# Substitutions in a minibinder against Cmr5

The target is the CRISPR type III-B/RAMP module-associated protein Cmr5 from Moraxellaceae.

Target sequence: MTQISVQKNTIQSRDQLRAKHALKAIEDLKSQNADSAKVKSAVSGLPAMIHMNGLGHAFAFFMSDVKNFPERQKIVNIVFDWLSHEAKVLDKAGLTALSAITQTDLQTYQIAQQEAQAYLLWLKKFARALLTDDKGE

Starting binder, 91 residues: SEKARRKAIMLRWLRFARRLLDLAKRILKRAIRANNTPLLRRLYRRRQKARRFQERVFKRVKNDDFSDEDKVMEEPGDIYTEIMEIEDELN

Predicted complex (target, then binder):
């Protein structure tokens, strides 16, 4: 009955929303001239790291050397933004990714881990499609 | 030291390559039971990529070559993703 449901495509699958967020994130990284090779390496490696070590340890590892790998921090922040603000799996606005993970219960943590994996599939696909080699550098 | 830290990261990726080979082996057993020859061929190719990756990283560690350690994670991540896609097709 309300005009909200009529004015837009108000019903999208969670996977469509993941793709929308991931596409925007990669486009933003491209506009910031982020190092394409390092971004692709990070988005390729993070899913494997989560599988082996869990979400918390994977984020902690990526954040452990931001000085040398600022792209890793950007990817963690992008995934966390999806988890906390768009998917609402981690409802701790204002917290860092590491703080939010340490404060969540086991069930929410496992849901966040599964959601991160589903999201990263799209992020990796768009990184490959939109972040071409920086002219061989 | 920074060199020791980079070596430890490289050794971690070497151990991950072994985990990829084990993962591929478990899924291979399922694909054999399902009698799905196309998936068996794809899985075999990915397992061979994981073995070659393991060999390249091992050689670099033996030669104290820890350059581009961030790029090292891309290949095993790609192999992992493909193996998981094959598993999804089996289900």

All structures and binding outcomes described here were computed rather than measured.

## Round 1: E2D/R5V/F16W

The E2D/R5V/F16W variant's predicted binding underperformed the starting design, which remained the running best. In the binder's first helix, E2 had sat near the like-charged target D65, R5 had formed a salt bridge with it, and F16 had rested against target A48 and M52. Aspartate kept the negative charge, valine could not form the bridge, and tryptophan added bulk. The variant could not be placed reliably, leaving the cause open.

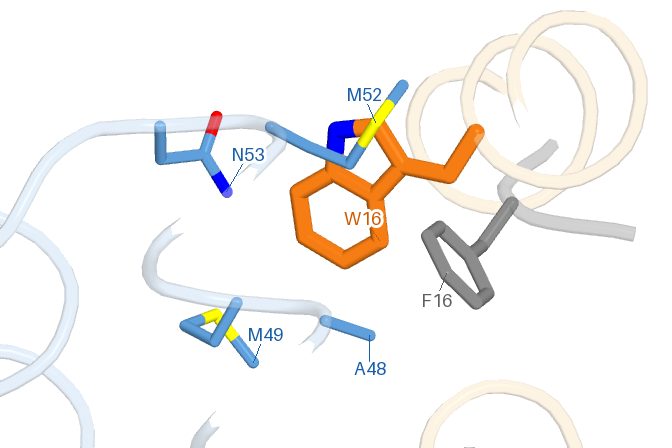
F16W is shown near target A48, M49, M52 and N53, with the old side chain gray, the new one orange and target residues blue. Only one of the repeated predictions is pictured each time, with dashes for its possible hydrogen bonds; only those that persist from model to model count as bonds in the text.

## Round 2: R6E/R12L/D70N

With R6E/R12L/D70N, the binder was predicted to bind worse, and the variant was dropped. Binder R6 had made no lasting contact, while R12 had lain against target F61. In the third helix, D70 had touched target F69 and made a backbone hydrogen bond to target S41. All three substitutions altered charge, but with the new placement uncertain, none could be singled out.

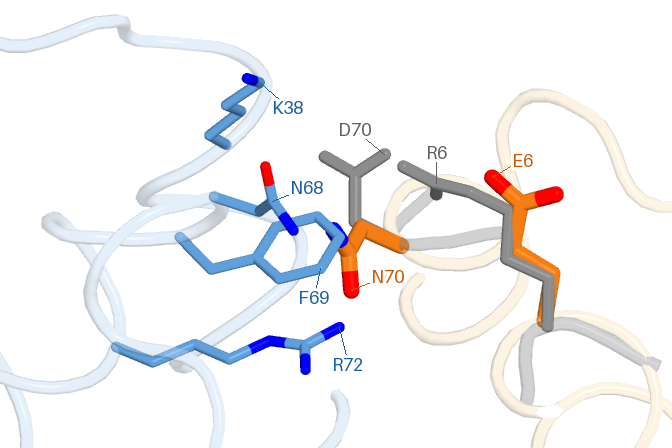
D70N and R6E are laid onto the earlier pose, with target K38, N68, F69 and R72.

## Round 3: F16V

As for F16V, the modelled binder ended up binding worse, so F16 stayed. No dependable binding mode emerged. Valine is hydrophobic but short and branched, and it probably could not cover target A48 and M52 as the flat phenyl ring had.

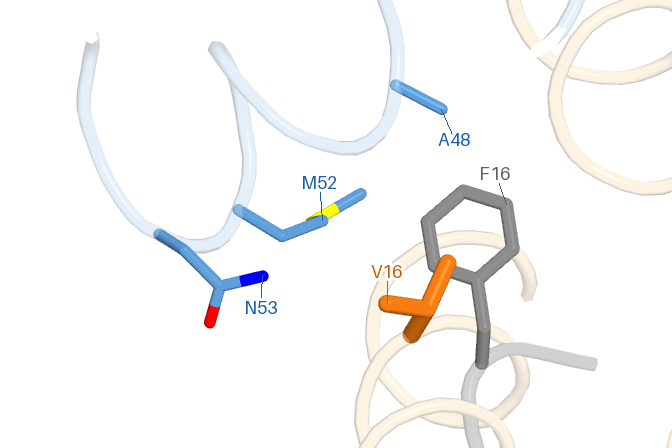
F16V is shown with target A48, M52 and N53.

## Round 4: R19H

Following R19H, the target was predicted to be bound far better, and this variant became the running best. In the first helix, R19 had leaned on target M52. Histidine instead lay against target H51 and hydrogen-bonded to it, while binder D70 settled against target S41. A compact ring offering both surface contact and a hydrogen bond plausibly suited this pose.

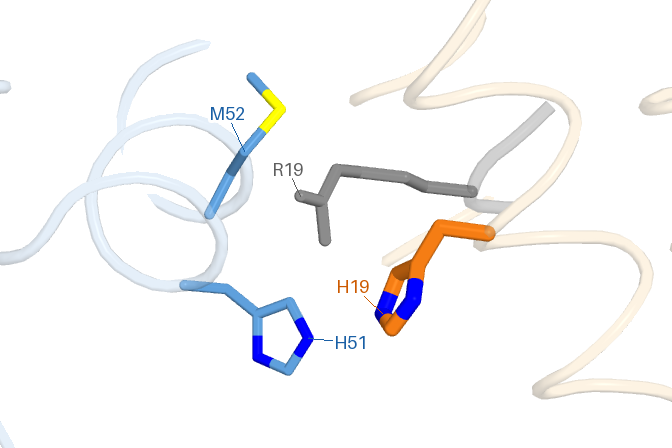
R19H is shown with target H51 and M52.

## Round 5: H19Y/E74L/D78E

H19Y/E74L/D78E was expected to weaken the complex greatly and was discarded. Tyrosine replaced the histidine paired with target H51, and leucine could not reproduce E74's hydrogen bond to target S41. Glutamate lengthened binder D78, which had hydrogen-bonded to target S44 and formed salt bridges with target K124 and R128. Any of these could have mattered, since the model found no reliable arrangement.

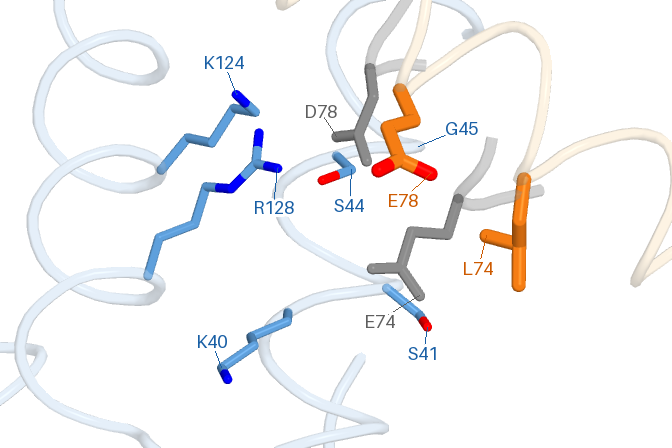
E74L and D78E are shown with target K40, S41, S44, G45, K124 and R128.

## Round 6: I9V/F16L/D78R

The I9V/F16L/D78R variant fell far short of the running best in predicted binding and was not kept. Valine shortened binder I9, which had touched target F61, and leucine removed the ring beside target A48 and M52. Arginine put a positive charge where D78 had paired with target K124 and R128. Repulsion and poorer packing were both plausible, but no trustworthy pose was available to separate them.

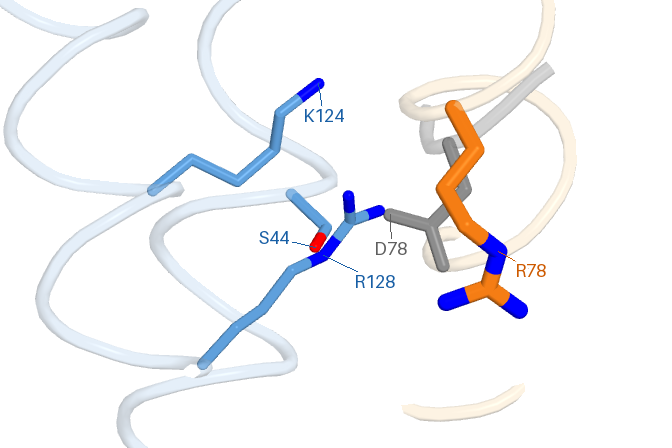
D78R is shown with target S44, K124 and R128.

## Round 7: H19R/Q54W/P76W

With H19R/Q54W/P76W, the binder was predicted to bind far better, making this the running best. In the third helix, P76 had made no steady contact, whereas tryptophan spread across target G45, A48, M49 and M52. The restored R19 touched target M52 and hydrogen-bonded to its backbone and to target N53. Position 54, in the second helix, had no stable contact before or after.

The pose also shifted. Binder R12 and W13 gained contact with target F61 as I9 lost it, W13 left target M49, and F16 moved from target A48 to M49. Covering the nonpolar patch from position 76 was the likeliest source of the gain, although it was not tested alone. Histidine at 19 was evidently dispensable in this arrangement.

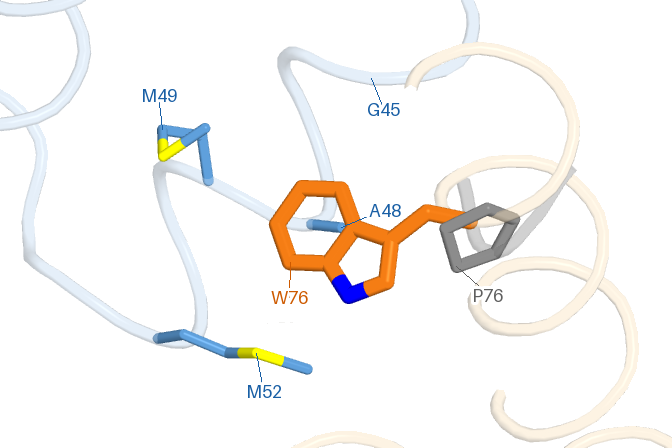
P76W is shown with target G45, A48, M49 and M52.

## Round 8: F16W/D70S/E74N

As for F16W/D70S/E74N, the modelled binder ended up binding much worse, and the variant was set aside. Binder D70 had by now formed salt bridges with target K38 and R72 and hydrogen bonds with target S41, but the short, neutral serine only grazed target F69 and R72. N74 still touched target S41, and W16 kept target M49 but exchanged F61 for M52.

Elsewhere, binder R5, W13 and L20 lost their contacts with target D65, F61 and M52, respectively. Both helices seemed to have loosened.

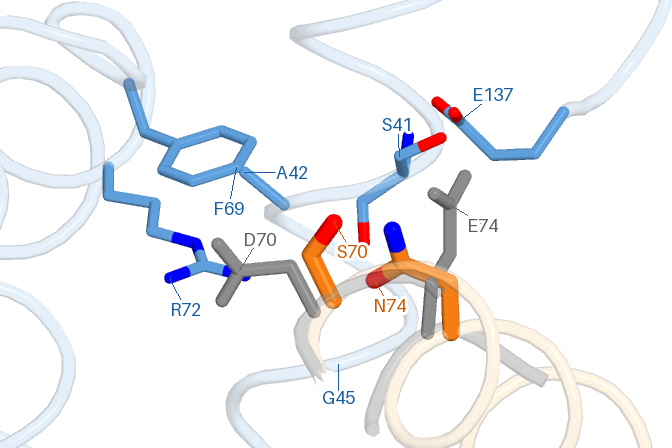
D70S and E74N are shown near target S41, F69 and R72, with the old binder laid onto the new pose.

## Round 9: E69Y/D70E

Following E69Y/D70E, the target was predicted to be bound much less well, so the running best stood. Binder E69 had rested on target F69 and formed a salt bridge with target R72, which tyrosine could not do. Glutamate at 70 kept the charge but may have been too long for the contacts around target S41. The pose was too uncertain to check either idea.

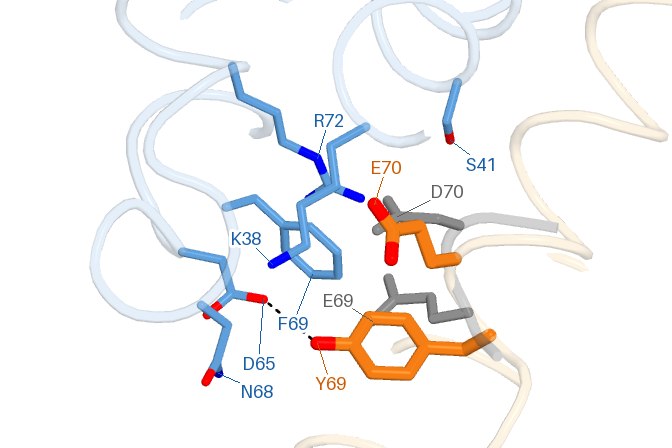
E69Y and D70E are shown with target K38, S41, D65, N68, F69 and R72.

## Round 10: D70S/E74N/Y80Q

D70S/E74N/Y80Q was expected to weaken the complex severely and was not carried forward. Binder Y80 had covered target P47, A48 and H51 and hydrogen-bonded to H51. Glutamine can form hydrogen bonds but lacks that broad ring. No clear binding mode appeared, and since D70S/E74N had also featured in round 8, Y80Q could not be blamed alone.

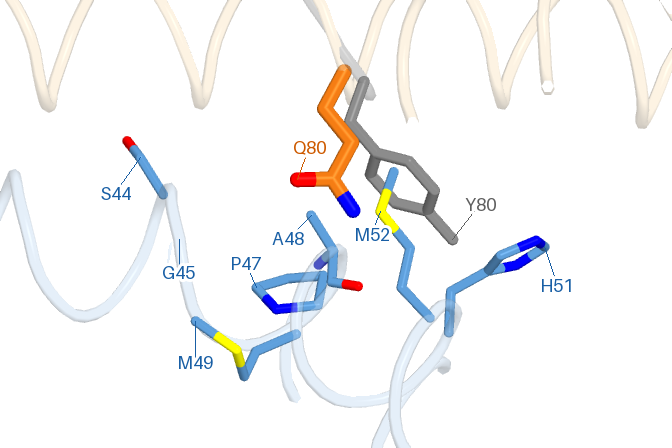
Y80Q is laid onto the earlier pose, with target S44, G45, P47, A48, M49, H51 and M52.

## Round 11: R5L/E69R/D78E

The R5L/E69R/D78E variant's predicted binding was far below that of the running best, and it was dropped. Leucine removed the charge paired with target D65, and arginine at 69 reversed the charge facing target R72. Glutamate again lengthened the acid beside target S44, K124 and R128. Disrupted charge pairing was a reasonable guess, though the model could not position the variant reliably.

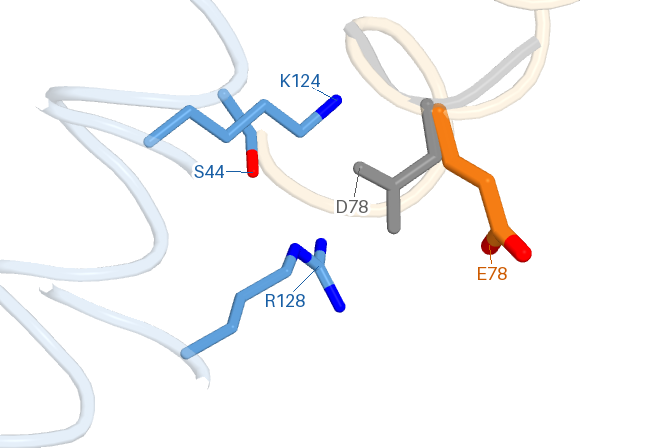
D78E is laid onto the earlier pose, with target S44, K124 and R128.

## Round 12: E74F/W76F

With E74F/W76F, the binder was predicted to bind better, and both substitutions entered the running best. F74 kept the contact with target S41 and added contact and a backbone hydrogen bond with target S44. The smaller ring at 76 retained target A48 and M49 but gave up G45 and M52.

Binder W13 regained target M49, and F16 reached target N53. Binder D78 lost its salt bridge to target K124 and now held target S44 through a backbone hydrogen bond. The two rings together may have allowed a fit that outweighed the lost bridge.

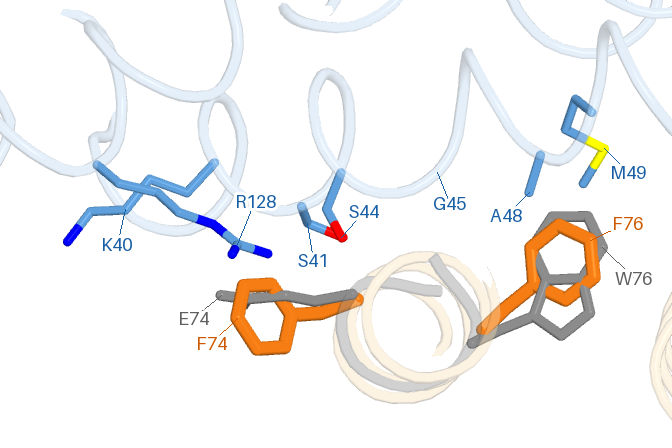
E74F and W76F are shown with target K40, S41, S44, G45, A48, M49 and R128.

## Round 13: R19K/D70N/F76Y

As for R19K/D70N/F76Y, the modelled binder ended up binding better and became the running best. K19 kept arginine's contacts with target M52 and N53 and hydrogen-bonded to the M52 backbone. N70 gave up the salt bridge to target R72 and the contact with target F69, but hydrogen-bonded to the target's A37 backbone and S41 side chain. Y76 reached target M52 as well as A48 and M49, while binder F74 lost target S44.

The added hydrogen bonds and wider coverage may have shared the credit. D70N had also appeared in round 2, showing how little a combined result says about one substitution.

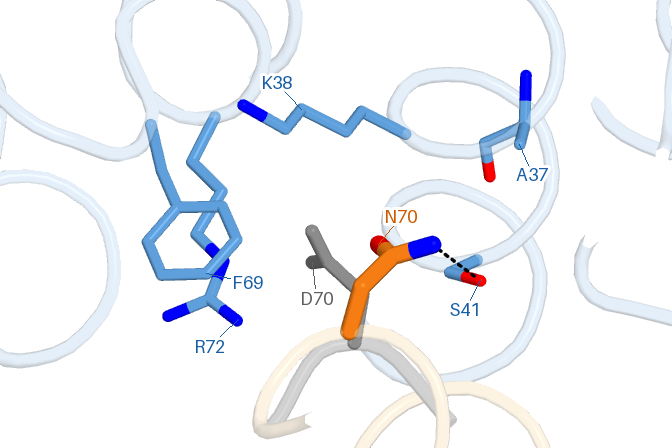
D70N is shown with target A37, K38, S41, F69 and R72.

## Round 14: F16W/Y76M

Following F16W/Y76M, the target was predicted to be bound far worse, and neither substitution was kept. M76 touched the same target residues as tyrosine, while W16 retained target M49 and F61 but lost N53. Binder R5, I9 and W13 lost target D65, F61 and M49, respectively. New contacts from binder N70, M73 and F74 to target R72, M49 and K40 apparently did not compensate.

As in round 8, tryptophan at 16 coincided with losses along the first helix, suggesting crowding. Replacing a rigid ring with flexible methionine may also have contributed.

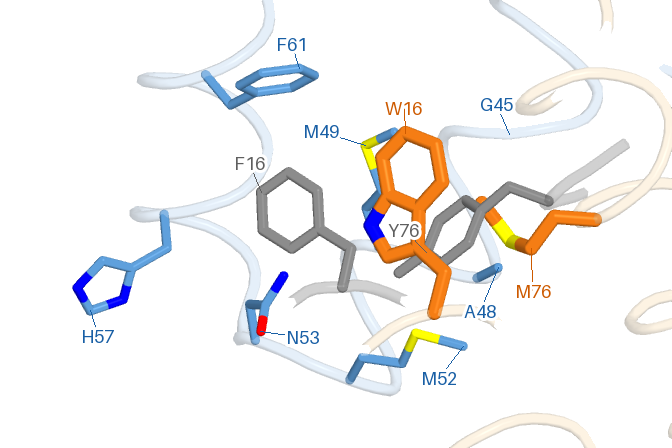
F16W and Y76M are shown with target G45, A48, M49, M52, N53, H57 and F61.

## Round 15: L20R/F74M

L20R/F74M was expected to weaken the complex substantially and was discarded. Arginine introduced a charge where binder L20 had met the hydrophobic target M52, and methionine replaced the ring against target S41. Either could have impaired packing, but the variant's placement remained unresolved.

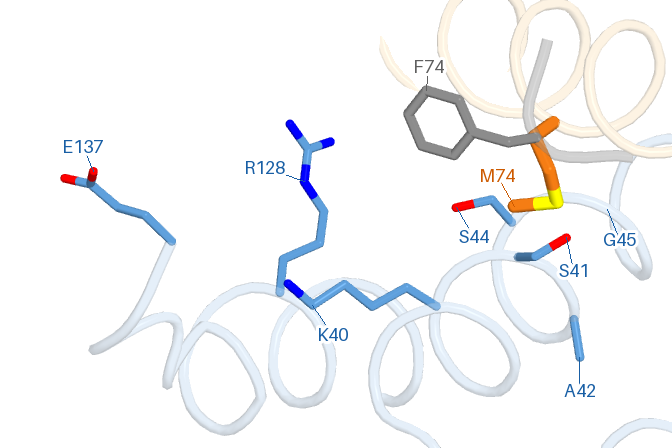
F74M is shown near target K40, S41, S44 and G45.

## Round 16: G77P

The G77P variant's predicted binding greatly underperformed the running best, so glycine stayed. In the third helix, G77 had only brushed target S44 and G45, and the variant gave no credible pose. Proline lacks the backbone hydrogen needed for helical hydrogen bonding and adds a rigid ring, so it probably distorted the helix or crowded this close approach.

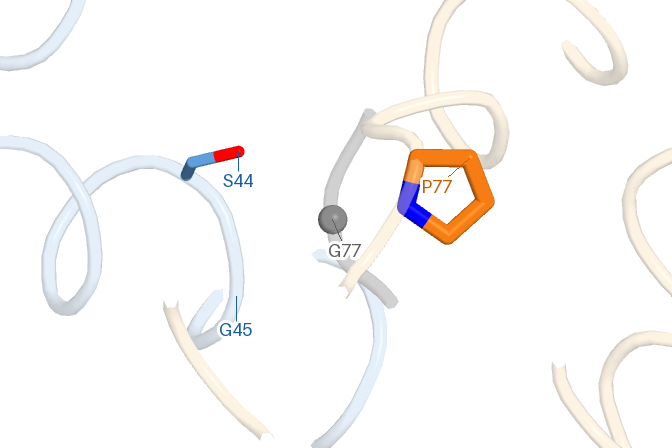
G77P is laid onto the earlier pose, with target S44 and G45.

## What the predictions favored

The overall best design came from round 13 and carried R19K/Q54W/D70N/E74F/P76Y relative to the start. It was predicted to bind far better than the starting binder, with a confidently modelled interface.

Final sequence: SEKARRKAIMLRWLRFARKLLDLAKRILKRAIRANNTPLLRRLYRRRQKARRFWERVFKRVKNDDFSDENKVMFEYGDIYTEIMEIEDELN

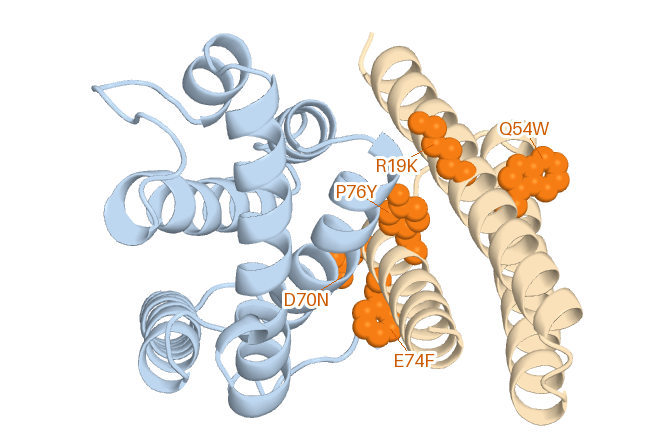
The final complex is shown with the target pale blue, the binder pale orange and the side chains that differ from the start as orange spheres.

The predictions favored hydrophobic coverage of target A48, M49, M52 and F61. Binder position 76 did well with an aromatic ring, and phenylalanine was preferred at 16, where every variant carrying a replacement fared worse. Binder I9, R12, W13, L20 and L23 completed this surface. Along the third helix, M73 and F74 lay against target S41, while Y80 and M84 met target H51.

Around that core, the favored design used polar side chains. Binder R5 paired with target D65, and E69 with target R72. Binder K19 hydrogen-bonded to target M52 and N53, N70 to target A37 and S41, D78 to target S44, and T81 to target K124. Position 19 accommodated histidine, arginine or lysine depending on its surroundings, and position 70 accommodated aspartate or asparagine.

The clearest substitutions to avoid, each tested alone, were valine at binder position 16 and proline at 77. With less certainty, because they came in combinations, the predictions also disfavored tryptophan at 16, a charge at 20, serine or glutamate at 70, losing the rings at 74, 76 or 80, and replacing R5, E69 or D78.